The target is a bacterial thioesterase domain-containing protein, with the sequence: MADSEQDKRDRLARQFIEALPFARALGLELTRIGEGEAEITLPWRDDLVGDPEAGVIHGGAVSALMDTCGGAAVMSHADVPAGTATLDLRLDYMRPATPGQALRAVAHCYHVTRSVAFMRAEAFDDDASRPVAAATGAFTVER

The starting binder is a nanobody (VHH), with the sequence: QVQLQESGGGLVQPGGSLRLSCAASGTTVGDGTMGWYRQAPGKERELVASITIASFTEYAESVEGRFTISRDNVKNTLYLQMNSLKPEDTAMYYCRDNRSGSWGQGTQVTVSS

This is the structural model for those sequences.
Amino acid sequence: MADSEQDKRDRLARQFIEALPFARALGLELTRIGEGEAEITLPWRDDLVGDPEAGVIHGGAVSALMDTCGGAAVMSHADVPAGTATLDLRLDYMRPATPGQALRAVAHCYHVTRSVAFMRAEAFDDDASRPVAAATGAFTVER
Amino acid sequence: QVQLQESGGGLVQPGGSLRLSCAASGTTVGDGTMGWYRQAPGKERELVASITIASFTEYAESVEGRFTISRDNVKNTLYLQMNSLKPEDTAMYYCRDNRSGSWGQGTQVTVSS
């Protein structure tokens, strides 16, 4: 298959995200990427529980998942030529994730200016009809 | 203030096709996960198809390969293309905006042999 400019961007975004020490420490897995979109899975881990009695995953793990997924989506966008870093992330926690279930985040980079990219993300456990969290973010566009 | 208006339902022969539309206002199609659900008489409402904030989709097993969910962000409209329709697809079809939890009023699809 021909090696398009988009294929190159997707490979670079995948390599960048997979090389992040914190993403590796959490076990984040990039499952889909391309054309300004990304999907990352956070496996269930007992050591990420914020409330041991309820078994609810810590909000920090959710925010790391969604920030990483947003960055991957931004890196995959045609108008982002080099690198990116988070400027702003606003997270709405909508309900606790179901204990024992992995989380899946999806993100879409919906607008890119000269210096800033904007994205939206949602996170789900097994019940896609009710998001666990939603996010919006702004990211630098490095040239 | 979210309003969802379904259209495109009707009576169709088995094997036929219909395209349902869901015009949205008070929300932007694409800003959250949206879905199509259906409810046959005497049954609970069930998920038929969903489309995430990205372009990723999921389908009920009973419709996979026959139905396609899509959206048009310019027209702010969600679609369900239904092909190879079967009598078992007869139901009231509803559009849902998962973020707000809002439902449309529904559009009837009847597949008669």
């Amino acid at each position: 298959m021909a090696d398009s400019e988009q294929d190159k961007r997707d490979r670079l975004a995948r390599q960048f995200i997979e090389a992040l020490p914190f993403a590796r420490a959490l076990g984040l897995e990039l499952t889909r990427i391309g054309e300004g979109e990304a999907e990352i899975t956070l496996p269930w881990r007992d050591d990420l529980v914020g409330d041991p009695e309820a078994g609810v995953i810590h909000g920090g793990a959710v925010s790391a998942l969604m920030d990483t997924c947003g960055g991957a989506a931004v890196m995959s966008h045609a108008d982002v030529p080099a690198g990116t870093a988070t400027l702003d992330l606003r997270l709405d926690y909508m309900r606790p994730a179901t204990p024992g279930q992995a989380l899946r985040a999806v993100a879409h980079c919906y607008h890119v200016t000269r210096s800033v990219a904007f994205m939206r993300a949602e996170a789900f456990d097994d019940d896609a009809s009710r998001p666990v969290a939603a996010a919006t973010g702004a990211f630098t566009v490095e040239r | 203030q979210v309003q969802l208006q379904e259209s495109g339902g009707g009576l169709v022969q088995p094997g036929g096709s219909l395209r349902l539309s869901c015009a949205a206002s008070g929300t932007t199609v694409g800003d959250g996960t949206m879905g199509w659900y259906r409810q046959a008489p005497g049954k609970e409402r069930e998920l038929v198809a969903s489309i995430t904030i990205a372009s990723f989709t999921e389908y009920a097993e009973s419709v996979e390969g026959r139905f396609t969910i899509s959206r048009d962000n310019v027209k702010n409209t969600l679609y369900l293309q239904m092909n190879s329709l079967k009598p078992e697809d007869t139901a009231m079809y509803y559009c849902r905006d998962n973020r707000s939890g809002s439902w449309g009023q529904g559009t009837q699809v009847t597949v008669s042999s």

The site lies mainly on target β-strands, where charged residues (R32, E37, E39, R104, R120, E122) mix with nonpolar ones (A38, V106, A121, F124), and extends to a loop around S129. The binder's CDR1 and CDR2 meet the strands, while CDR3 reaches the loop. Numbering is sequential along each chain and follows no antibody scheme. All structures and binding effects are computed rather than measured.

## Variant 1: G32V+F56I

Binder G32, in CDR1, grazes target E122, while F56, in CDR2, rests on target R32, E37, A38, E39 and V106. The variant is predicted to be a severely compromised binder. No reliable pose emerges. Isoleucine may cover this broad patch less well than a flat ring, although the two substitutions are not separated.

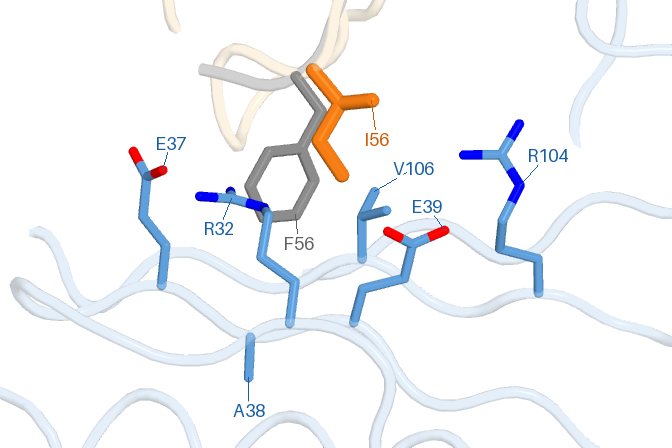
F56I is shown with the old side chain gray, the new one orange, and target R32, E37, A38, E39, R104 and V106 blue. Dashes in these pictures mark polar contacts in a single prediction; the discussion ignores those that don't recur across predictions.

## Variant 2: I53T+A54Y

In CDR2, binder I53 lies against target V106, R120, A121 and E122, and A54 against target E37. The computed effect on binding is strongly unfavorable. The new contacts are uncertain, but threonine offers less nonpolar surface, and tyrosine may not fit where alanine does.

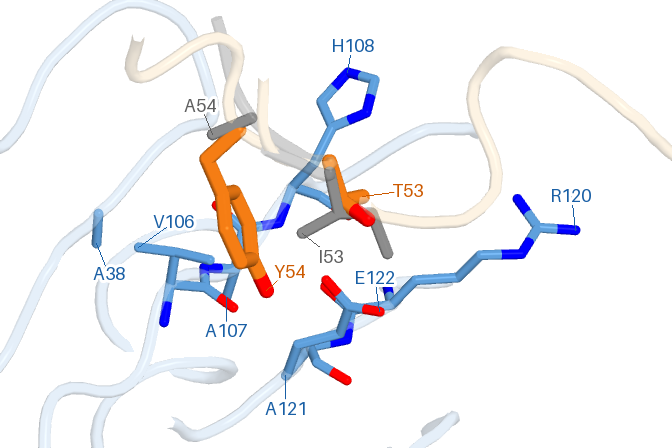
I53T+A54Y is overlaid on the earlier pose, near target V106, H108, R120 and E122.

## Variant 3: D31G+E58D

Binder D31 (CDR1) and E58 (CDR2) form salt bridges with target R120 and R104, respectively. With both substitutions, the modelled complex is about as tight as before, and the starting design is retained. Binder G31 makes no steady contact, but D58 pairs with target R32, to which binder T57 adds a backbone hydrogen bond. These gains plausibly offset the lost bridges.

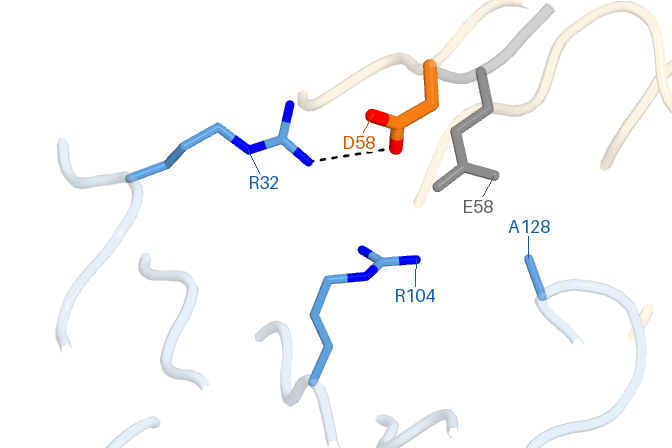
E58D is shown with target R32, R104 and A128.

## Variant 4: D31E+S55K

Binder D31 pairs with target R120, and S55, in CDR2, hydrogen-bonds to target E37 through both backbone and side chain. Were the binder to take on these substitutions, the expected result would be weaker binding. The pose is uncertain. Although lysine complements glutamate in charge, it may be too long to reproduce serine's close hydrogen bond.

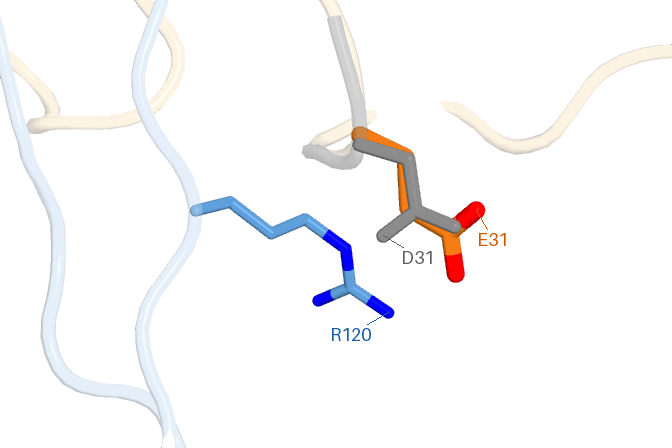
D31E is shown with target R120.

## Variant 5: I53F+F56V

Binder I53 and F56 both touch target V106, with the former extending to target R120–E122 and the latter to target R32 and E37–E39. Predicted association is heavily disfavored relative to the best design so far. No dependable pose is found, which suggests that the branched and aromatic shapes at these positions are not interchangeable.

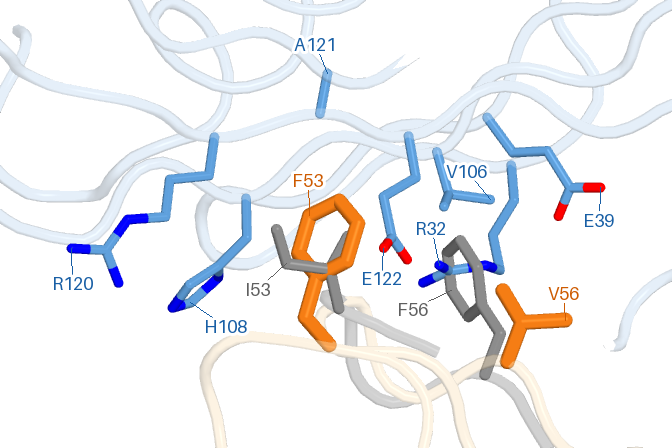
I53F+F56V is shown with target R32, E39, V106, R120 and E122.

## Variant 6: D31N+F56M

This pair neutralizes binder D31, the partner of target R120, and replaces the F56 ring lying across target R32 and E37–E39. The prediction is greatly reduced binding. The binder cannot be placed with confidence. Methionine is hydrophobic but flexible, and may be a poor substitute for a rigid aromatic face.

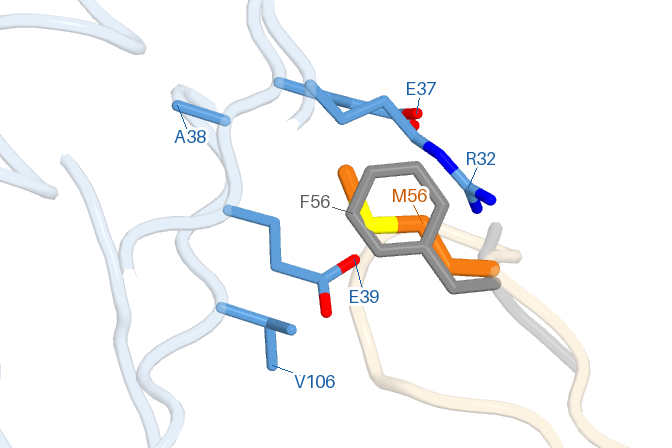
F56M is shown with target R32, E37, A38, E39 and V106.

## Variant 7: D31M+N98Y

Binder D31 contacts target R120, while N98, in CDR3, sits against target S129. The variant behaves in the model as a much poorer binder. Its contacts are unresolved; tyrosine may crowd the target loop, but a cost from methionine cannot be excluded.

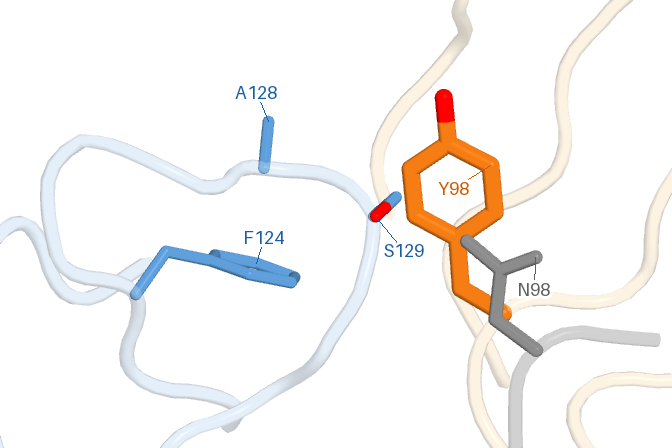
N98Y is shown with target F124, A128 and S129.

## Variant 8: D31Q+G32V

Both substitutions fall in CDR1, where binder D31 bridges to target R120 and G32 skims target E122. The computed effect is favorable, and this becomes the best design so far. Binder Q31 still packs against target R120, without the salt bridge, and V32 remains marginal. Binder R99 gains packing against target M94 and E122, while I53 loses its contact with target V106. The benefit may therefore be indirect, arising from a shift in how the loops sit. Tolerance of valine here also points to F56I as the likelier liability in variant 1.

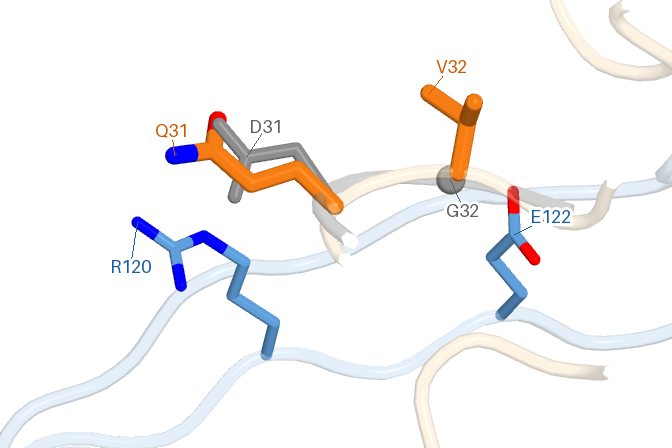
D31Q+G32V is shown with target R120 and E122.

## Variant 9: E58G+R99W

Binder E58 bridges to target R104 and lies near the like-charged target E39. Binder R99, in CDR3, touches target M94 and forms a salt bridge with target E122. With these substitutions, the predicted complex is far weaker. It has no reliable pose, plausibly because two salt bridges disappear together.

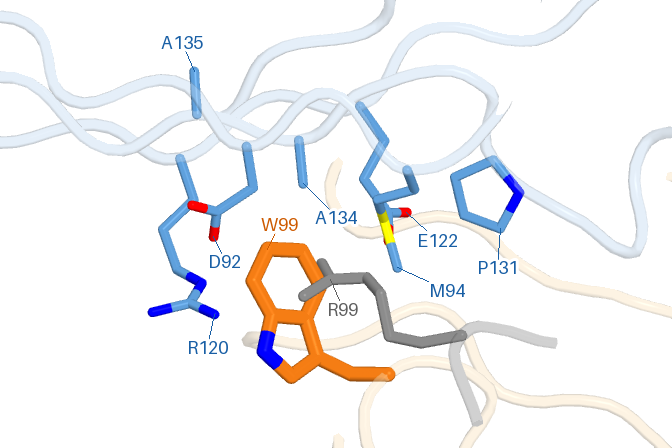
R99W is shown with target M94, R120, E122, P131 and A134.

## Variant 10: T33P+S55M

Binder T33, in CDR1, hydrogen-bonds to target E122 and rests on target F124, while S55 hydrogen-bonds to target E37. Adopting this pair would be expected to cause a large loss of binding. The geometry is unresolved, but both hydroxyls are gone and proline lacks a backbone NH, which probably deprives the target glutamates of donors.

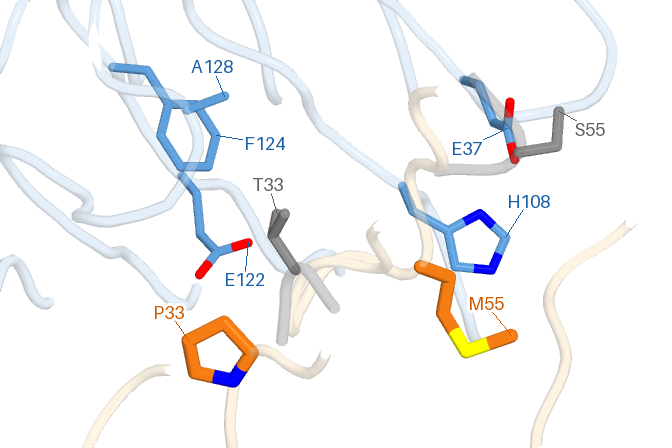
T33P+S55M is shown with target E37, H108, E122 and F124.

## Variant 11: V32S+R99F

Binder V32 only brushes target E122, whereas R99 pairs with it and lies against target M94. Modelled association is strongly disfavored relative to the best design so far. No credible pose results. Phenylalanine supplies bulk without positive charge, a likely cost, although serine could also alter the shape of CDR1.

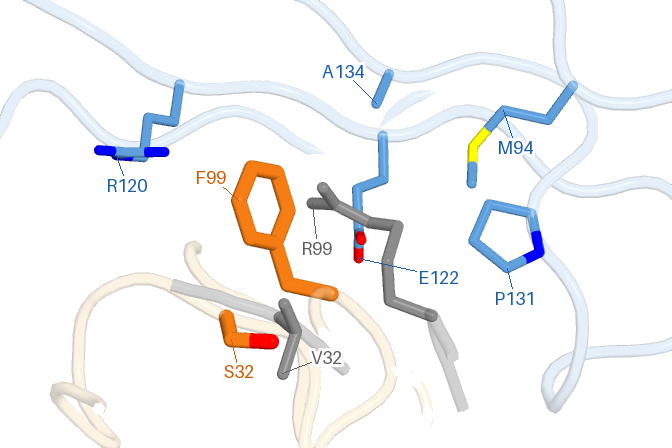
V32S+R99F is shown with target M94, R120, E122, P131 and A134.

## Variant 12: Q31E+F56R

Binder Q31 leans on target R120, and F56 covers target R32, E37, A38 and E39. Binding is predicted to fall sharply. The new contacts cannot be assigned. Opposite charges are available to both new residues, but the patch beneath binder position 56 may act chiefly as a packing surface, and target R32 could repel an arginine.

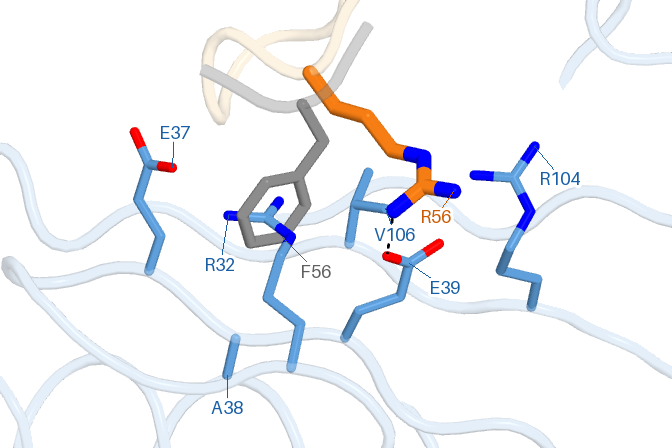
F56R is shown with target R32, E37, E39 and R104.

## Variant 13: T57N+R99I

Binder T57, in CDR2, makes only glancing contact with target R32, while R99 engages target M94 and E122. The variant is computed to be a markedly compromised binder. Its placement is uncertain. Isoleucine has neither the reach nor the charge of arginine, which seems the likelier cause, though T57N may contribute.

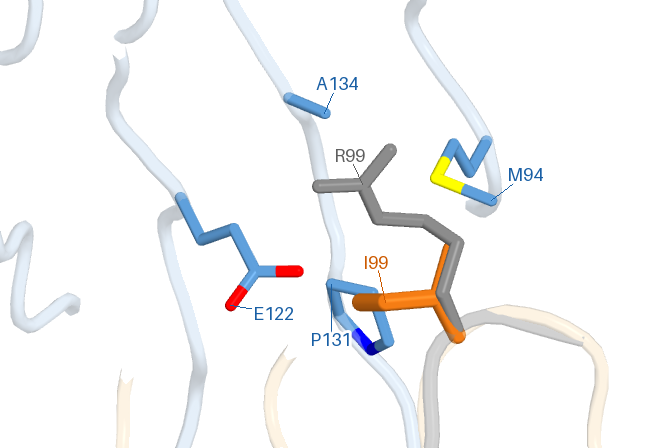
R99I is overlaid on the earlier pose, near target M94, E122, P131 and A134.

## Variant 14: F56W+E58A

Binder F56 spans target R32 and E37–E39, and E58 pairs with target R104. The predicted effect is highly unfavorable. No trustworthy pose is obtained despite the retained aromatic character. The indole may be too large, the lost salt bridge may matter, or both.

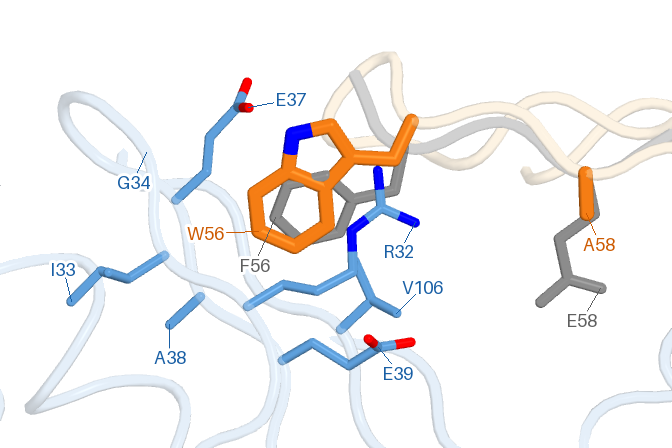
F56W+E58A is shown with target R32, I33, G34, E37 and E39.

## Variant 15: F56I+R99N

These substitutions replace binder F56, over target R32 and E37–E39, and binder R99, beside target M94 and E122. Once they are introduced, the modelled complex is much weaker. The binder finds no clear position, perhaps because CDR2 loses its ring as CDR3 loses a salt bridge.

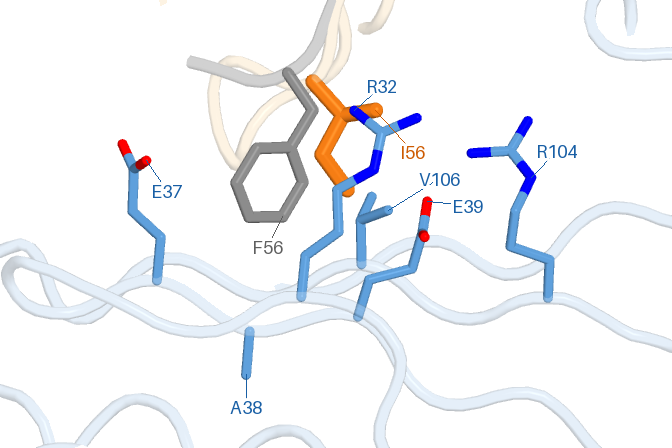
F56I is overlaid on the earlier pose, near target R32, E37, A38 and E39.

## Variant 16: T33I+A54S

Binder T33 contacts target E122 and F124, and A54 abuts target E37. The expected result of this pair is a substantial loss of binding. The interface is undefined. Isoleucine keeps threonine's branching but, like proline, lacks the hydroxyl that bonds to target E122; the share due to A54S is unknown.

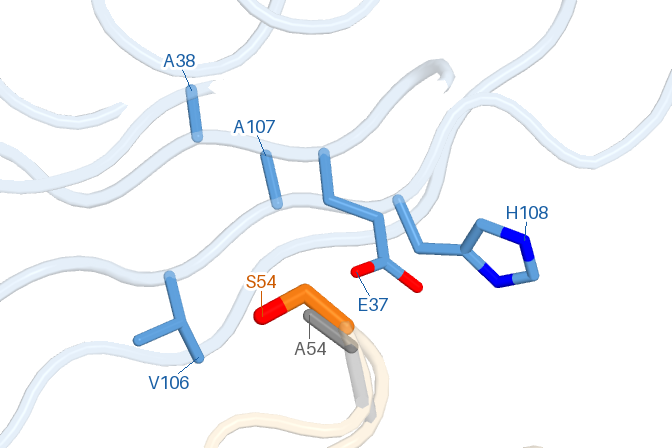
A54S is overlaid on the earlier pose, near target E37, A38, V106 and H108.

## Variant 17: E58D+N98S

Binder E58 bridges to target R104 close to target E39, and N98 presses against target S129. Predicted association is strongly favored over the best design so far, and both substitutions are kept. Binder D58 now pairs with target R32, although it remains near target E39. Binder T57 gains a backbone hydrogen bond to target R32 and F56 reaches target I33, while I53 loses a backbone hydrogen bond to target H108. Binder S98 lightly touches target E122, F124 and A128–P131. The shorter acid may draw CDR2 toward target R32 while serine eases the fit at the loop. E58D also switches partners in variant 3, without net gain alongside D31G, so neither substitution can be credited alone.

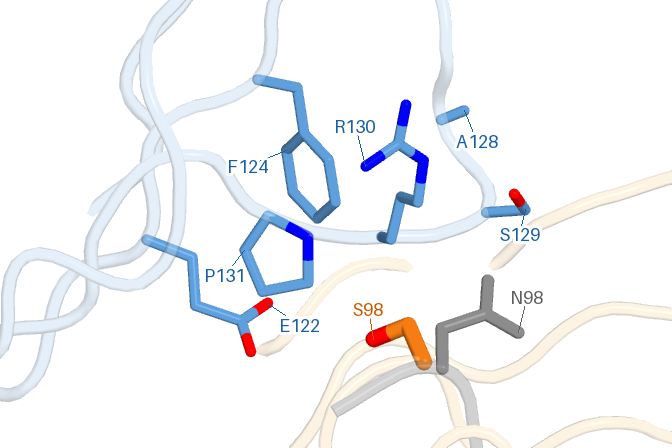
N98S is shown with target E122, F124 and A128–P131.

## The resulting design

The best design overall carries D31Q+G32V+E58D+N98S, has a confidently modelled interface, and is predicted to bind far better than the starting design. Its sequence is: QVQLQESGGGLVQPGGSLRLSCAASGTTVGQVTMGWYRQAPGKERELVASITIASFTDYAESVEGRFTISRDNVKNTLYLQMNSLKPEDTAMYYCRDSRSGSWGQGTQVTVSS

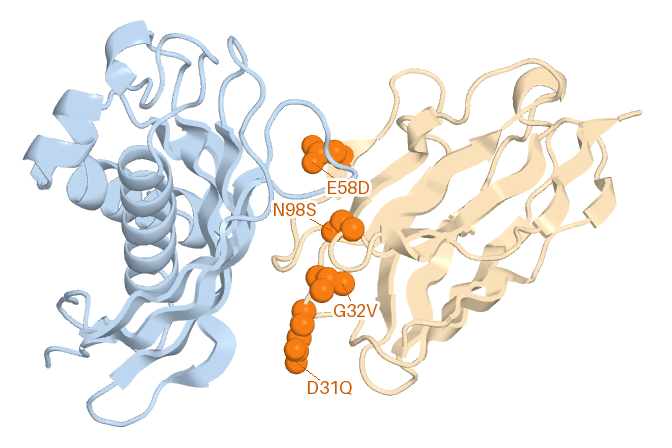
The final complex is shown with the target pale blue, the binder pale orange and the substituted side chains as orange spheres.

Because substitutions come in pairs, preferences at single positions remain inferences. The predictions favor a CDR2 packing core, with branched, nonpolar I53 against target R120–E122 and the F56 phenyl ring across target R32, I33 and E37–E39. Around it, they favor small binder residues A54 and S55 at target E37, with serine supplying hydrogen bonds, and a short acid, D58, at target R32. Target E122 appears best served by both the hydroxyl of binder T33 and the positive charge of binder R99. Binder position 31 needs no charge when glutamine accompanies V32, and a small serine at 98 suits the target loop, where binder Y37 and R96 contact target S129.

The predictions disfavor designs that replace binder I53 or F56, even with other hydrophobic residues, remove the hydroxyls at 33 or 55, neutralize R99, or place bulky rings at 54 or 98.